Biochemist: The target is a PqqD family protein from Chlorobiaceae: MSYQRSPDALHAEVNGSLILMNVESLAYFEFNDVAKRIWDLLSDGVLSEERIIAILVGEYDVEPERCQTAVATFLKQALEKGFLVKA

The starting nanobody, numbered sequentially along its chain, is: QVQLQESGGGLVQAGGSLRLSCAASGRTSDIFLMGWFRKAPGKEREFVAAIIISNGDEYYADSVKGRFAFSRDNAKNTVYLQMNSLKPEDTAVYYCVAVLLTRDSSGRYVASNYWGQGTQVTVSS

Backbone model:
């Protein structure tokens, strides 16, 4: 399944922290490192969950199963809060 | 802990212009975002526009892009929404919102939303 940024989502820095907000619902999320990287990867367009996992496993030297769980958790939250849409 | 005063609403003919203002007072240093929503009879409240206070980034609903524009007066903690080329479908009560971000005891950001009383905009054909 592939994902892209929602046009209703914004992000901004507040005192060194990154905040993601949906402007229609005002739902918000304070980034952790994984979420920030996923958000950055989606800046150029659509990516699949599998491609996101592959990139992060290569970058973070983490066990693939742990990375898969973290990515799936963020994508689920981001869909629910309206930060991402399925492409 | 933030009070919002909207003004600038009124009656205007289609094609006309209005400028809404929203002045914030109180704990304004924590304001992350100021924006506008509108509510028309028989419709759900909808997003119109928002500005991030720290960096000035602006966001607009598709229905108003190219017609509405922000400006602001930082000395007065006031944002303005210039509304041009108004259409009858823009008729609504416009509400200003301020979103404040503060840290809780665990050090994580918590958002608090403050709303104005609303200002009526009516666009006649």
């Amino acid at each position: 399944m592939s994902y892209q940024r929602s046009p209703d989502a914004l992000h901004a820095e507040v005192n060194g922290s990154l905040i993601l907000m949906n402007v229609e619902s005002l739902a918000y999320f304070e980034f952790n490192d994984v979420a920030k990287r996923i958000w950055d990867l989606l800046s150029d367009g659509v990516l699949s969950e599998e491609r996101i996992i592959a990139i992060l496993v290569g970058e973070y030297d983490v066990e693939p199963e742990r990375c898969q769980t973290a990515v799936a958790t963020f994508l689920k939250q981001a869909l629910e809060k309206g930060f991402l849409v399925k492409a | 802990q933030v009070q919002l005063q909207e003004s600038g609403g009124g009656l205007v003919q289609a094609g006309g212009s209005l400028r809404l203002s929203c002045a914030a007072s109180g704990r304004t240093s924590d304001i992350f975002l100021m924006g506008w929503f509108r509510k028309a009879p028989g419709k759900e409240r909808e997003f119109v526009a928002a500005i991030i206070i720290s960096n000035g980034d602006e966001y607009y609903a598709d229905s108003v892009k190219g017609r509405f524009a922000f400006s602001r007066d930082n000395a007065k903690n006031t944002v303005y929404l210039q509304m041009n080329s108004l259409k009858p479908e823009d008729t609504a009560v416009y509400y200003c919102v301020a979103v404040l971000l503060t840290r809780d005891s665990s050090g994580r950001y918590v958002a608090s939303n403050y709303w104005g009383q609303g200002t009526q905009v009516t666009v006649s054909s």

Structural biologist: Every structure and every effect on binding here comes from computation, not experiment.

Biochemist: The opening round puts Y109E and V110P into the nanobody's CDR3. What do those residues touch?

Structural biologist: Y109 lies against target V14, S17, I19 and E30, and hydrogen-bonds with V14, N15, Y28 and E30. V110 grazes target Y28. Computed binding goes down, so the starting design remains the template. The pose shifts and neither new residue keeps a steady contact. Glutamate may be repelled by E30, and proline may distort the loop.

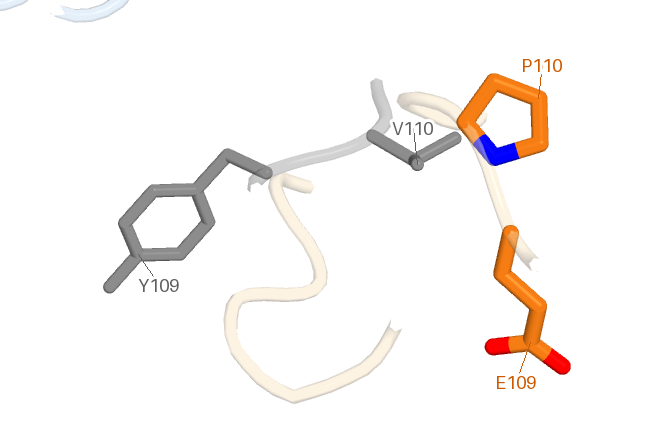
Y109E and V110P, with the old binder laid onto the new pose; close-ups show old side chains gray, new ones orange and target residues, where near enough, blue. Throughout, dashed lines are the polar contacts of just the one model drawn; some don't hold up in repeat predictions, and the text doesn't count them.

Biochemist: What about S54I in CDR2, with V97L and Y109V in CDR3?

Structural biologist: S54 skims target E13, V97 skims target L26, and Y109 has the network just described. The combination is predicted to be beneficial and becomes the template. L97 rests on L26, V109 meets target I19, Y28 and E30, and I54 has no steady partner. Leucine's longer reach may help, though no mutation is isolated. Tyrosine at 109 is evidently dispensable here.

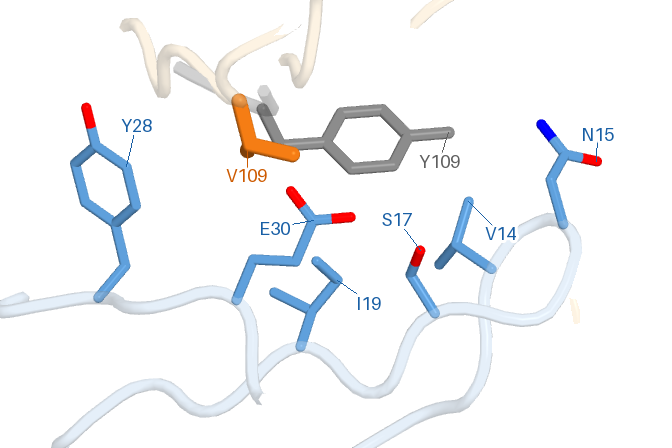
Y109V with target V14, N15, S17, I19, Y28 and E30.

Biochemist: Next come Y59R, V99F and N113L.

Structural biologist: In CDR2, Y59 touches target L10 and hydrogen-bonds to the H11 backbone. In CDR3, V99 contacts target M21 and N113 brushes L26. This variant underperforms in silico. R59 bonds to the target's A9 backbone instead, F99 adds Y28, and L113 settles on L26. However, binder F32 and L33 leave L10, and L97 leaves L26, so the new contacts may come at the expense of existing ones.

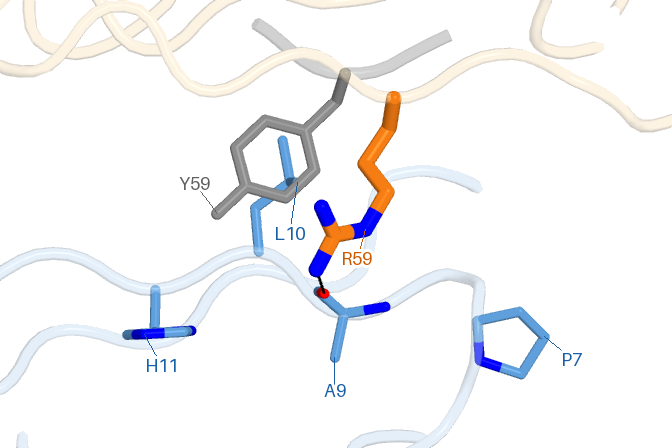
Y59R with target P7, A9, L10 and H11.

Biochemist: And A111M alone?

Structural biologist: A111, in CDR3, sits against target Y28 and makes a backbone hydrogen bond to it. Computed binding goes up, and M111 joins the template. It keeps both interactions and also reaches target M21. The flexible, nonpolar side chain probably covers surface that alanine is too short to reach.

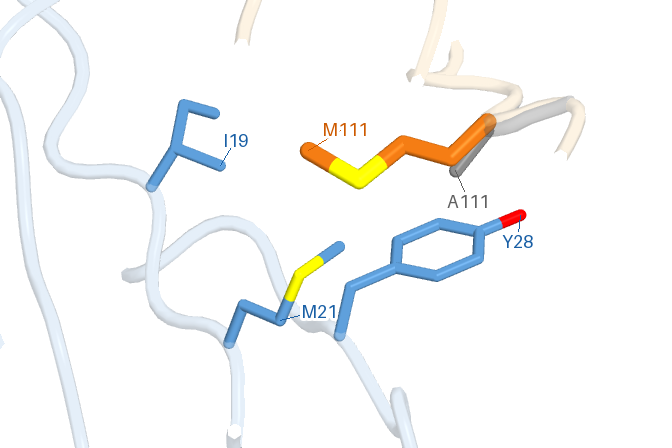
A111M with target I19, M21 and Y28.

Biochemist: How do N55G and Y59S fare in CDR2?

Structural biologist: N55 only grazes target A12, while Y59 holds L10 and the H11 backbone. The pair is predicted to impair binding. G55 has no steady contact, and S59 still touches L10 but loses the hydrogen bond. Serine is probably too short to replace tyrosine, though glycine could also loosen the loop.

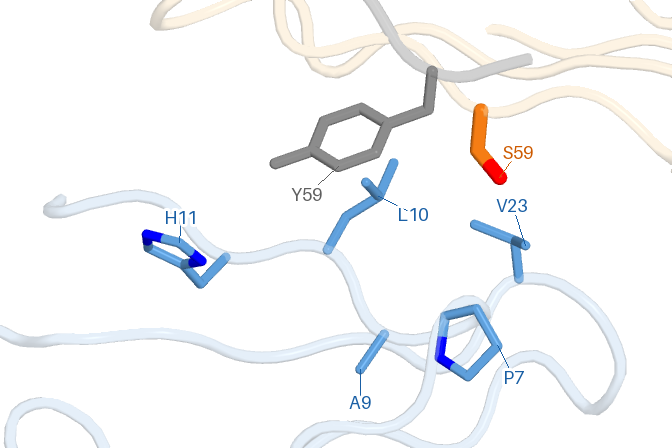
Y59S with target P7, A9, L10, H11 and V23.

Biochemist: What does I31T do in CDR1?

Structural biologist: I31 has no lasting contact with the target. The mutation is predicted to be neutral, and the template keeps isoleucine. Threonine finds no partner either, which likely explains the indifference.

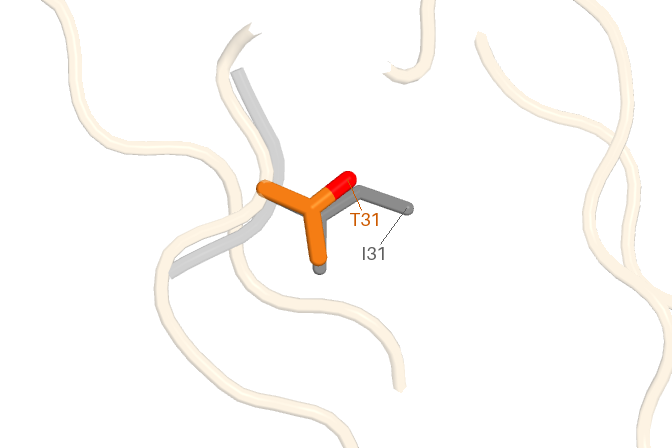
I31T, with no target residue close enough to be drawn.

Biochemist: Take L33W in CDR1, with L101F and R103S in CDR3.

Structural biologist: L33 leans on target L10, L101 leans on I19, and R103 forms a salt bridge with E30. Computed binding drops sharply. The pose shifts, with W33 on target M21, V23 and L26, and F101 across V14, I19, M21 and Y28. But the salt bridge goes, as does binder Y59's bond to H11. The bulky rings may displace the nanobody, and their extra contacts apparently cannot make up for the losses.

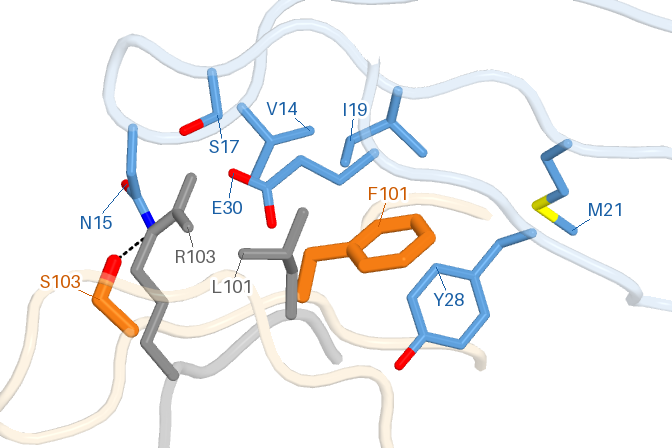
L101F and R103S with target V14, N15, S17, I19, M21, Y28 and E30.

Biochemist: What happens with R103P by itself?

Structural biologist: That replaces the arginine paired with target E30. It is predicted to be strongly deleterious. Proline rests against target N15 and cannot form a salt bridge. Further off, binder I52 loses A12, Y59 loses its H11 bond and V99 loses M21. Position 103 clearly matters in the model, although both the missing charge and proline's rigid backbone could contribute.

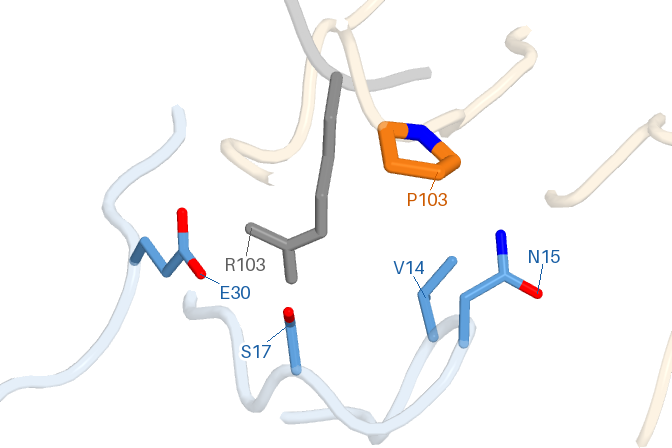
R103P with target V14, N15, S17 and E30.

Biochemist: Then N55G, R103T and V110L?

Structural biologist: N55 and V110 lightly touch target A12 and Y28 respectively, and R103 has its E30 partner. The set underperforms badly in silico. G55 makes no steady contact, L110 still just grazes Y28, and T103 merely brushes target N15. Since the other two positions are peripheral, the lost salt bridge is the likeliest cause, this time without a proline.

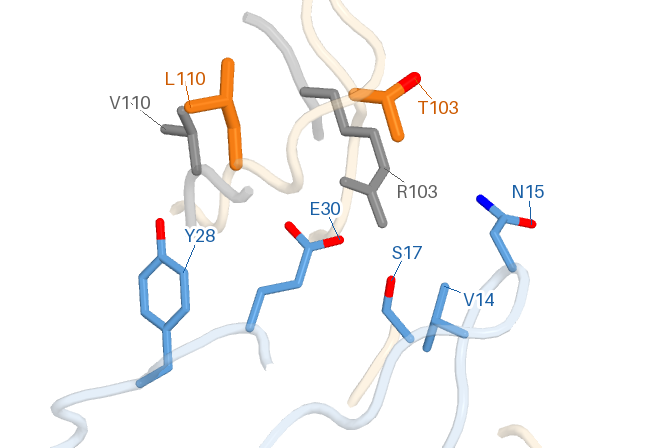
R103T and V110L with target V14, N15, S17, Y28 and E30.

Biochemist: Suppose CDR3 takes R103Y, G107Y and M111I.

Structural biologist: R103 pairs with target E30, G107 skims it, and M111 covers M21 and Y28. Computed binding falls a long way. Y103 hydrogen-bonds to target N15, and Y107 finds no steady partner. I111 still touches Y28 but gives up the backbone bond and M21. A neutral hydrogen bond seems a poor exchange for the charge pair, and branched isoleucine may lack methionine's reach.

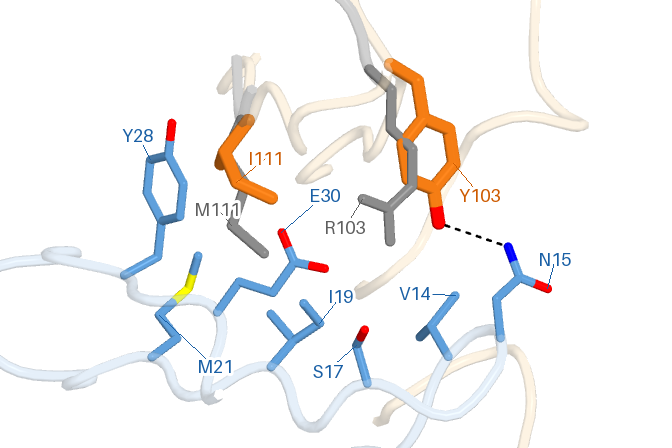
M111I and R103Y with target V14, N15, S17, I19, M21, Y28 and E30.

Biochemist: I54L and R103K are both conservative mutations. How do they compare?

Structural biologist: I54 lightly touches target E13 and V14, and R103 bridges to E30. Together they are predicted to impair binding. L54 only grazes E13, while K103 hydrogen-bonds to target S17 and leaves E30 unpaired. Positive charge alone may not suffice: arginine's longer, forked side chain probably suits the geometry better.

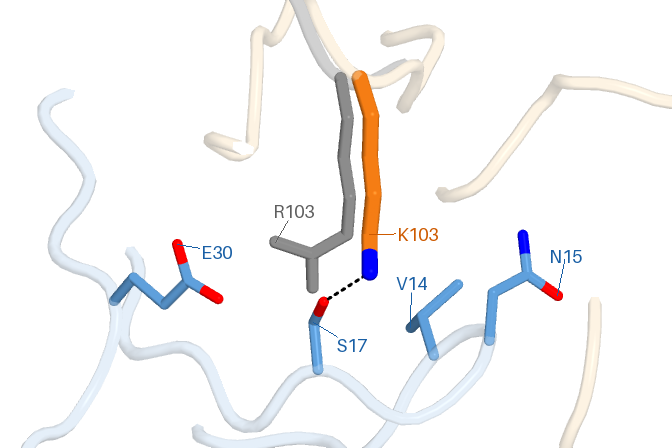
R103K with target V14, N15, S17 and E30.

Biochemist: What of F32M in CDR1, with N113V?

Structural biologist: F32 spans target L10, A12 and V14, whereas N113 just brushes L26. The pair is predicted to be severely deleterious. No reliable pose emerges, so there are no new contacts to interpret. I suspect the flat ring of F32 helps seat the nanobody on that nonpolar stretch, but the valine could share the blame.

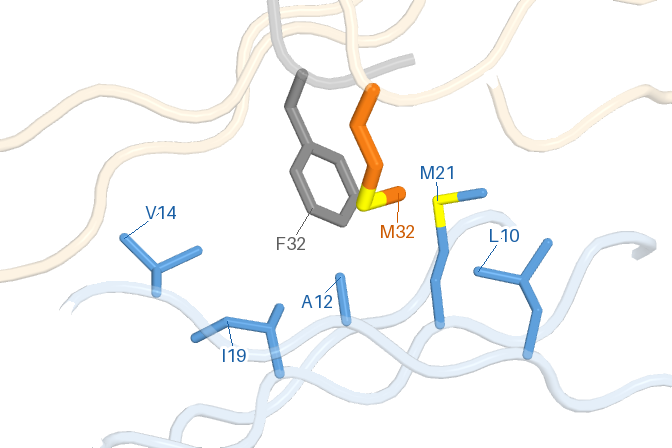
F32M with target L10, A12, V14, I19 and M21.

Biochemist: Another round combines N55I, L101E and R103G.

Structural biologist: N55 is at the edge of target A12, L101 sits on I19, and R103 meets E30. Computed binding goes down steeply. I55 grazes target H11, E101 grazes V14, and G103 has no steady contact. Binder V99 and M111 both lose M21. Putting a carboxylate by a nonpolar patch while removing the salt bridge is plausibly costly on both counts.

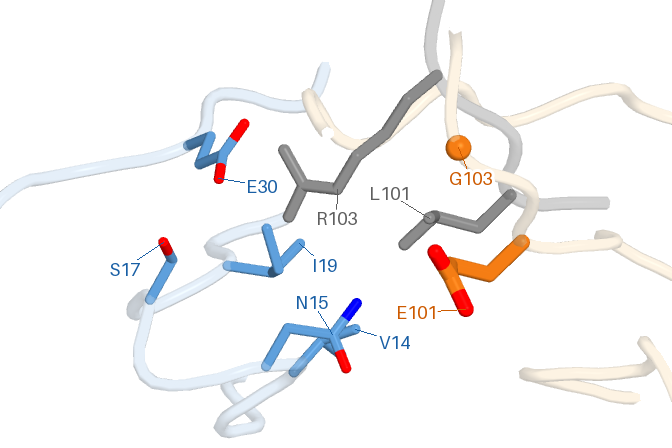
L101E and R103G with target V14, N15, S17, I19 and E30.

Biochemist: And L97I, R103P and G107E?

Structural biologist: L97 rests on target L26, R103 pairs with E30, and G107 lies just beside E30. This variant falls far short of the template in silico. I97 keeps L26, E107 makes a backbone hydrogen bond to target S17, and P103 touches N15. The losses elsewhere match those of R103P alone, which could account for the result.

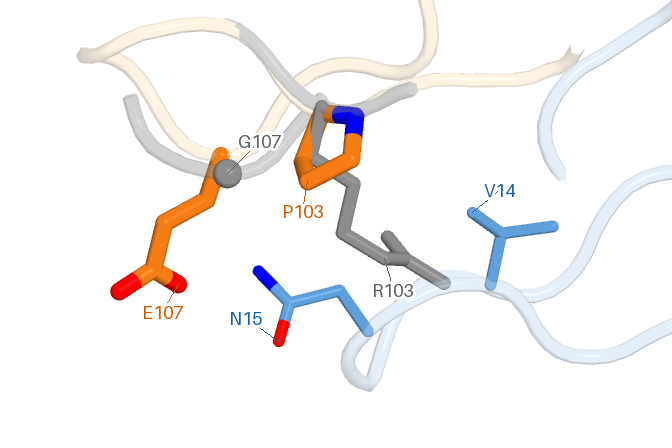
R103P and G107E with target V14 and N15, the old binder laid onto the new pose.

Biochemist: What about L97E with nothing else?

Structural biologist: L97's partner is target L26, one leucine against another. The mutation is predicted to impair binding severely, and the complex cannot be placed with confidence. A charge presumably fits badly here, because it must shed water without gaining a polar partner.

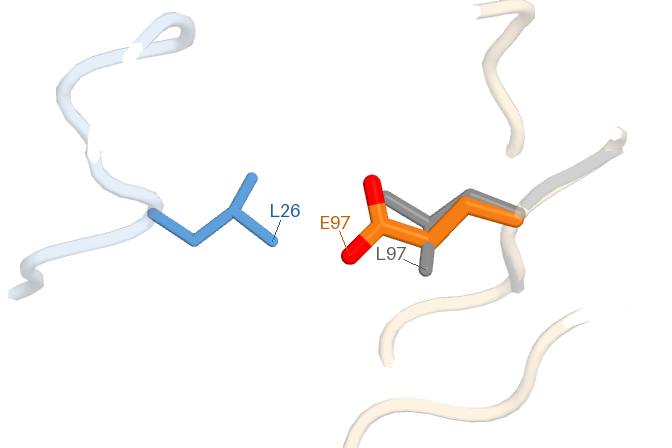
L97E with target L26, the variant laid onto the earlier design's pose.

Biochemist: How does I54F turn out?

Structural biologist: I54 makes only glancing contact with target E13 and V14. With phenylalanine, computed binding goes down. The ring does settle against target A12 and V14, so the contacts don't explain the decline. Touching more of the target is no guarantee of a better prediction.

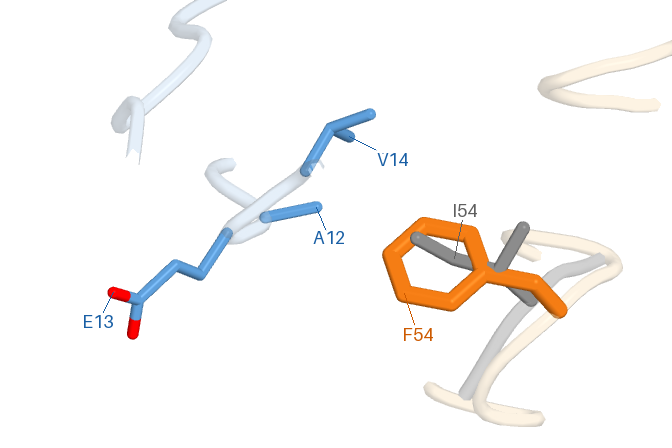
I54F with target A12, E13 and V14.

Biochemist: Now Y59R, R103Y and M111I together.

Structural biologist: Y59 holds target L10 and H11, R103 holds E30, and M111 holds M21 and Y28. The trio is predicted to be highly deleterious. R59 keeps L10 and bonds to the target's P7 and A9 backbone, Y103 bonds to N15, and I111 retains only side-chain contact with Y28. The new hydrogen bonds apparently cannot offset disturbing three established positions.

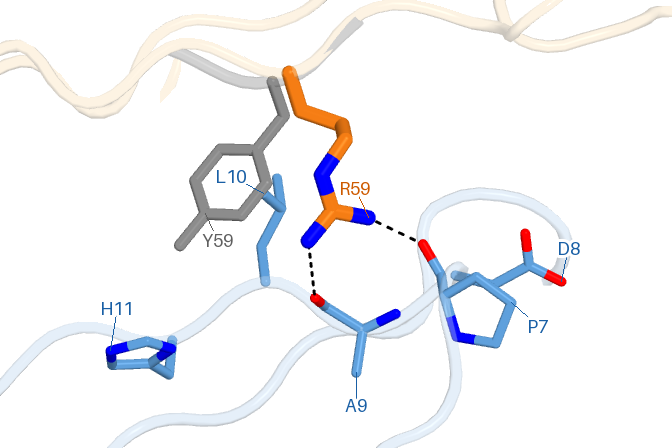
Y59R with target P7, D8, A9, L10 and H11.

Biochemist: What follows from N55S, L97P and N113R?

Structural biologist: N55 skims target A12, while L97 presses on L26 and N113 brushes it. Computed binding goes down markedly. R113 lies along L26 and hydrogen-bonds to its backbone, but S55 and P97 have no steady contacts. Proline may both remove the leucine contact and disrupt the strand leading into CDR3, although its effect is not isolated.

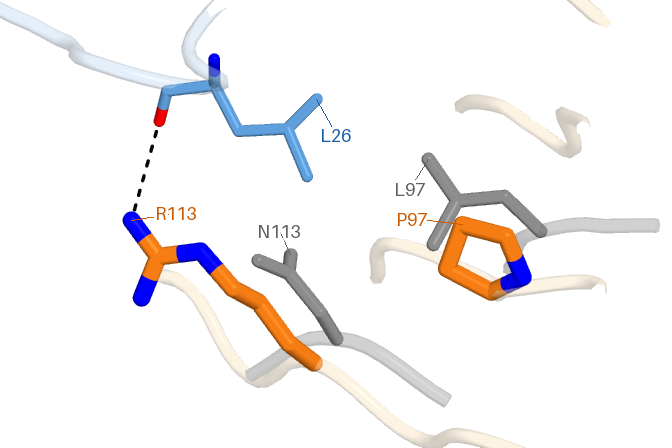
N113R and L97P with target L26.

Biochemist: And L101M with N113F?

Structural biologist: L101 touches target I19, and N113 has only its light contact with L26. The pair outperforms the template in silico and replaces it. M101 reaches V14 as well as I19, and F113 spreads over target M21, L26 and Y28, although binder F32 loses L10. Both probably bury more nonpolar surface, and the credit cannot be divided between them.

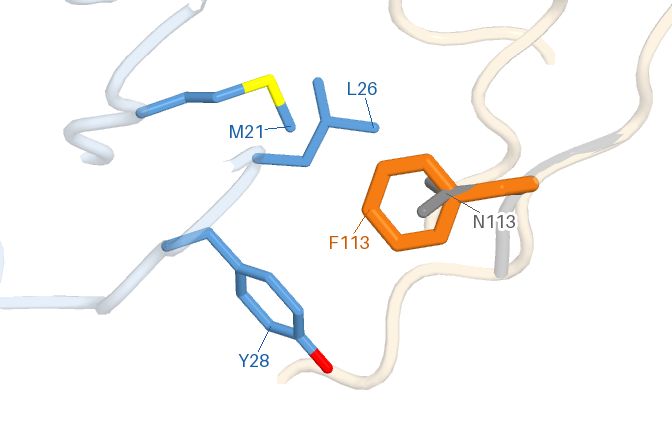
N113F with target M21, L26 and Y28.

Biochemist: Which design comes out best overall?

Structural biologist: That one, carrying S54I, V97L, L101M, Y109V, A111M and N113F. Its predicted binding is far better than the starting design's, and its interface is modelled with confidence.

Its sequence is: QVQLQESGGGLVQAGGSLRLSCAASGRTSDIFLMGWFRKAPGKEREFVAAIIIINGDEYYADSVKGRFAFSRDNAKNTVYLQMNSLKPEDTAVYYCLAVLMTRDSSGRVVMSFYWGQGTQVTVSS

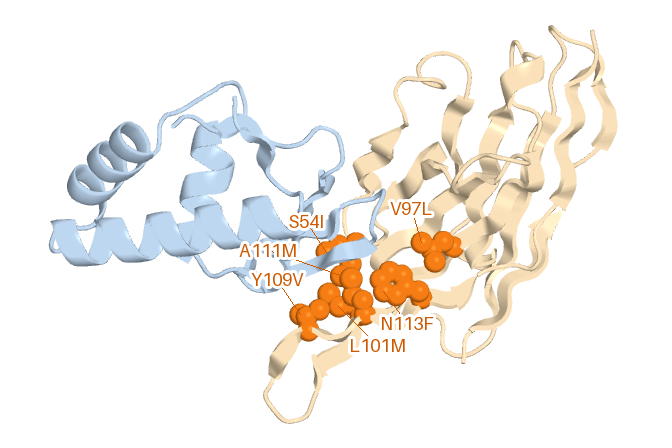
The whole final complex, with the target pale blue, the binder pale orange and side chains that differ from the start as orange spheres.

Biochemist: So what does this target want from a binder?

Structural biologist: The predictions favor nonpolar coverage of its strands, together with a well-placed salt bridge. Target M21, L26 and Y28 form a patch covered by binder L97, M111 and F113, with a backbone hydrogen bond from 111 to Y28. Flexible M101 suits target V14 and I19, and a compact valine is enough at 109. At 103 the preference is for arginine, paired with target E30: every variant replacing it underperforms, even the one with lysine.

Along target L10 to A12, the predictions favor keeping aromatic F32 and Y59, the latter bonded to the H11 backbone, supported by binder L33 and I52. In the framework, F37 and F47 meet target V23, R45 bonds to the E24 backbone, and W115 adds to the cover on L26.

They disfavor glutamate at binder position 97 and phenylalanine at 54. Less certainly, since these come with other mutations, they argue against glutamate at 101 or 109, proline at 97 or 110, isoleucine at 111, and bulky rings at 33 and 101 together. Above all, they discourage trading the E30 salt bridge or established nonpolar contacts for new hydrogen bonds at the rim.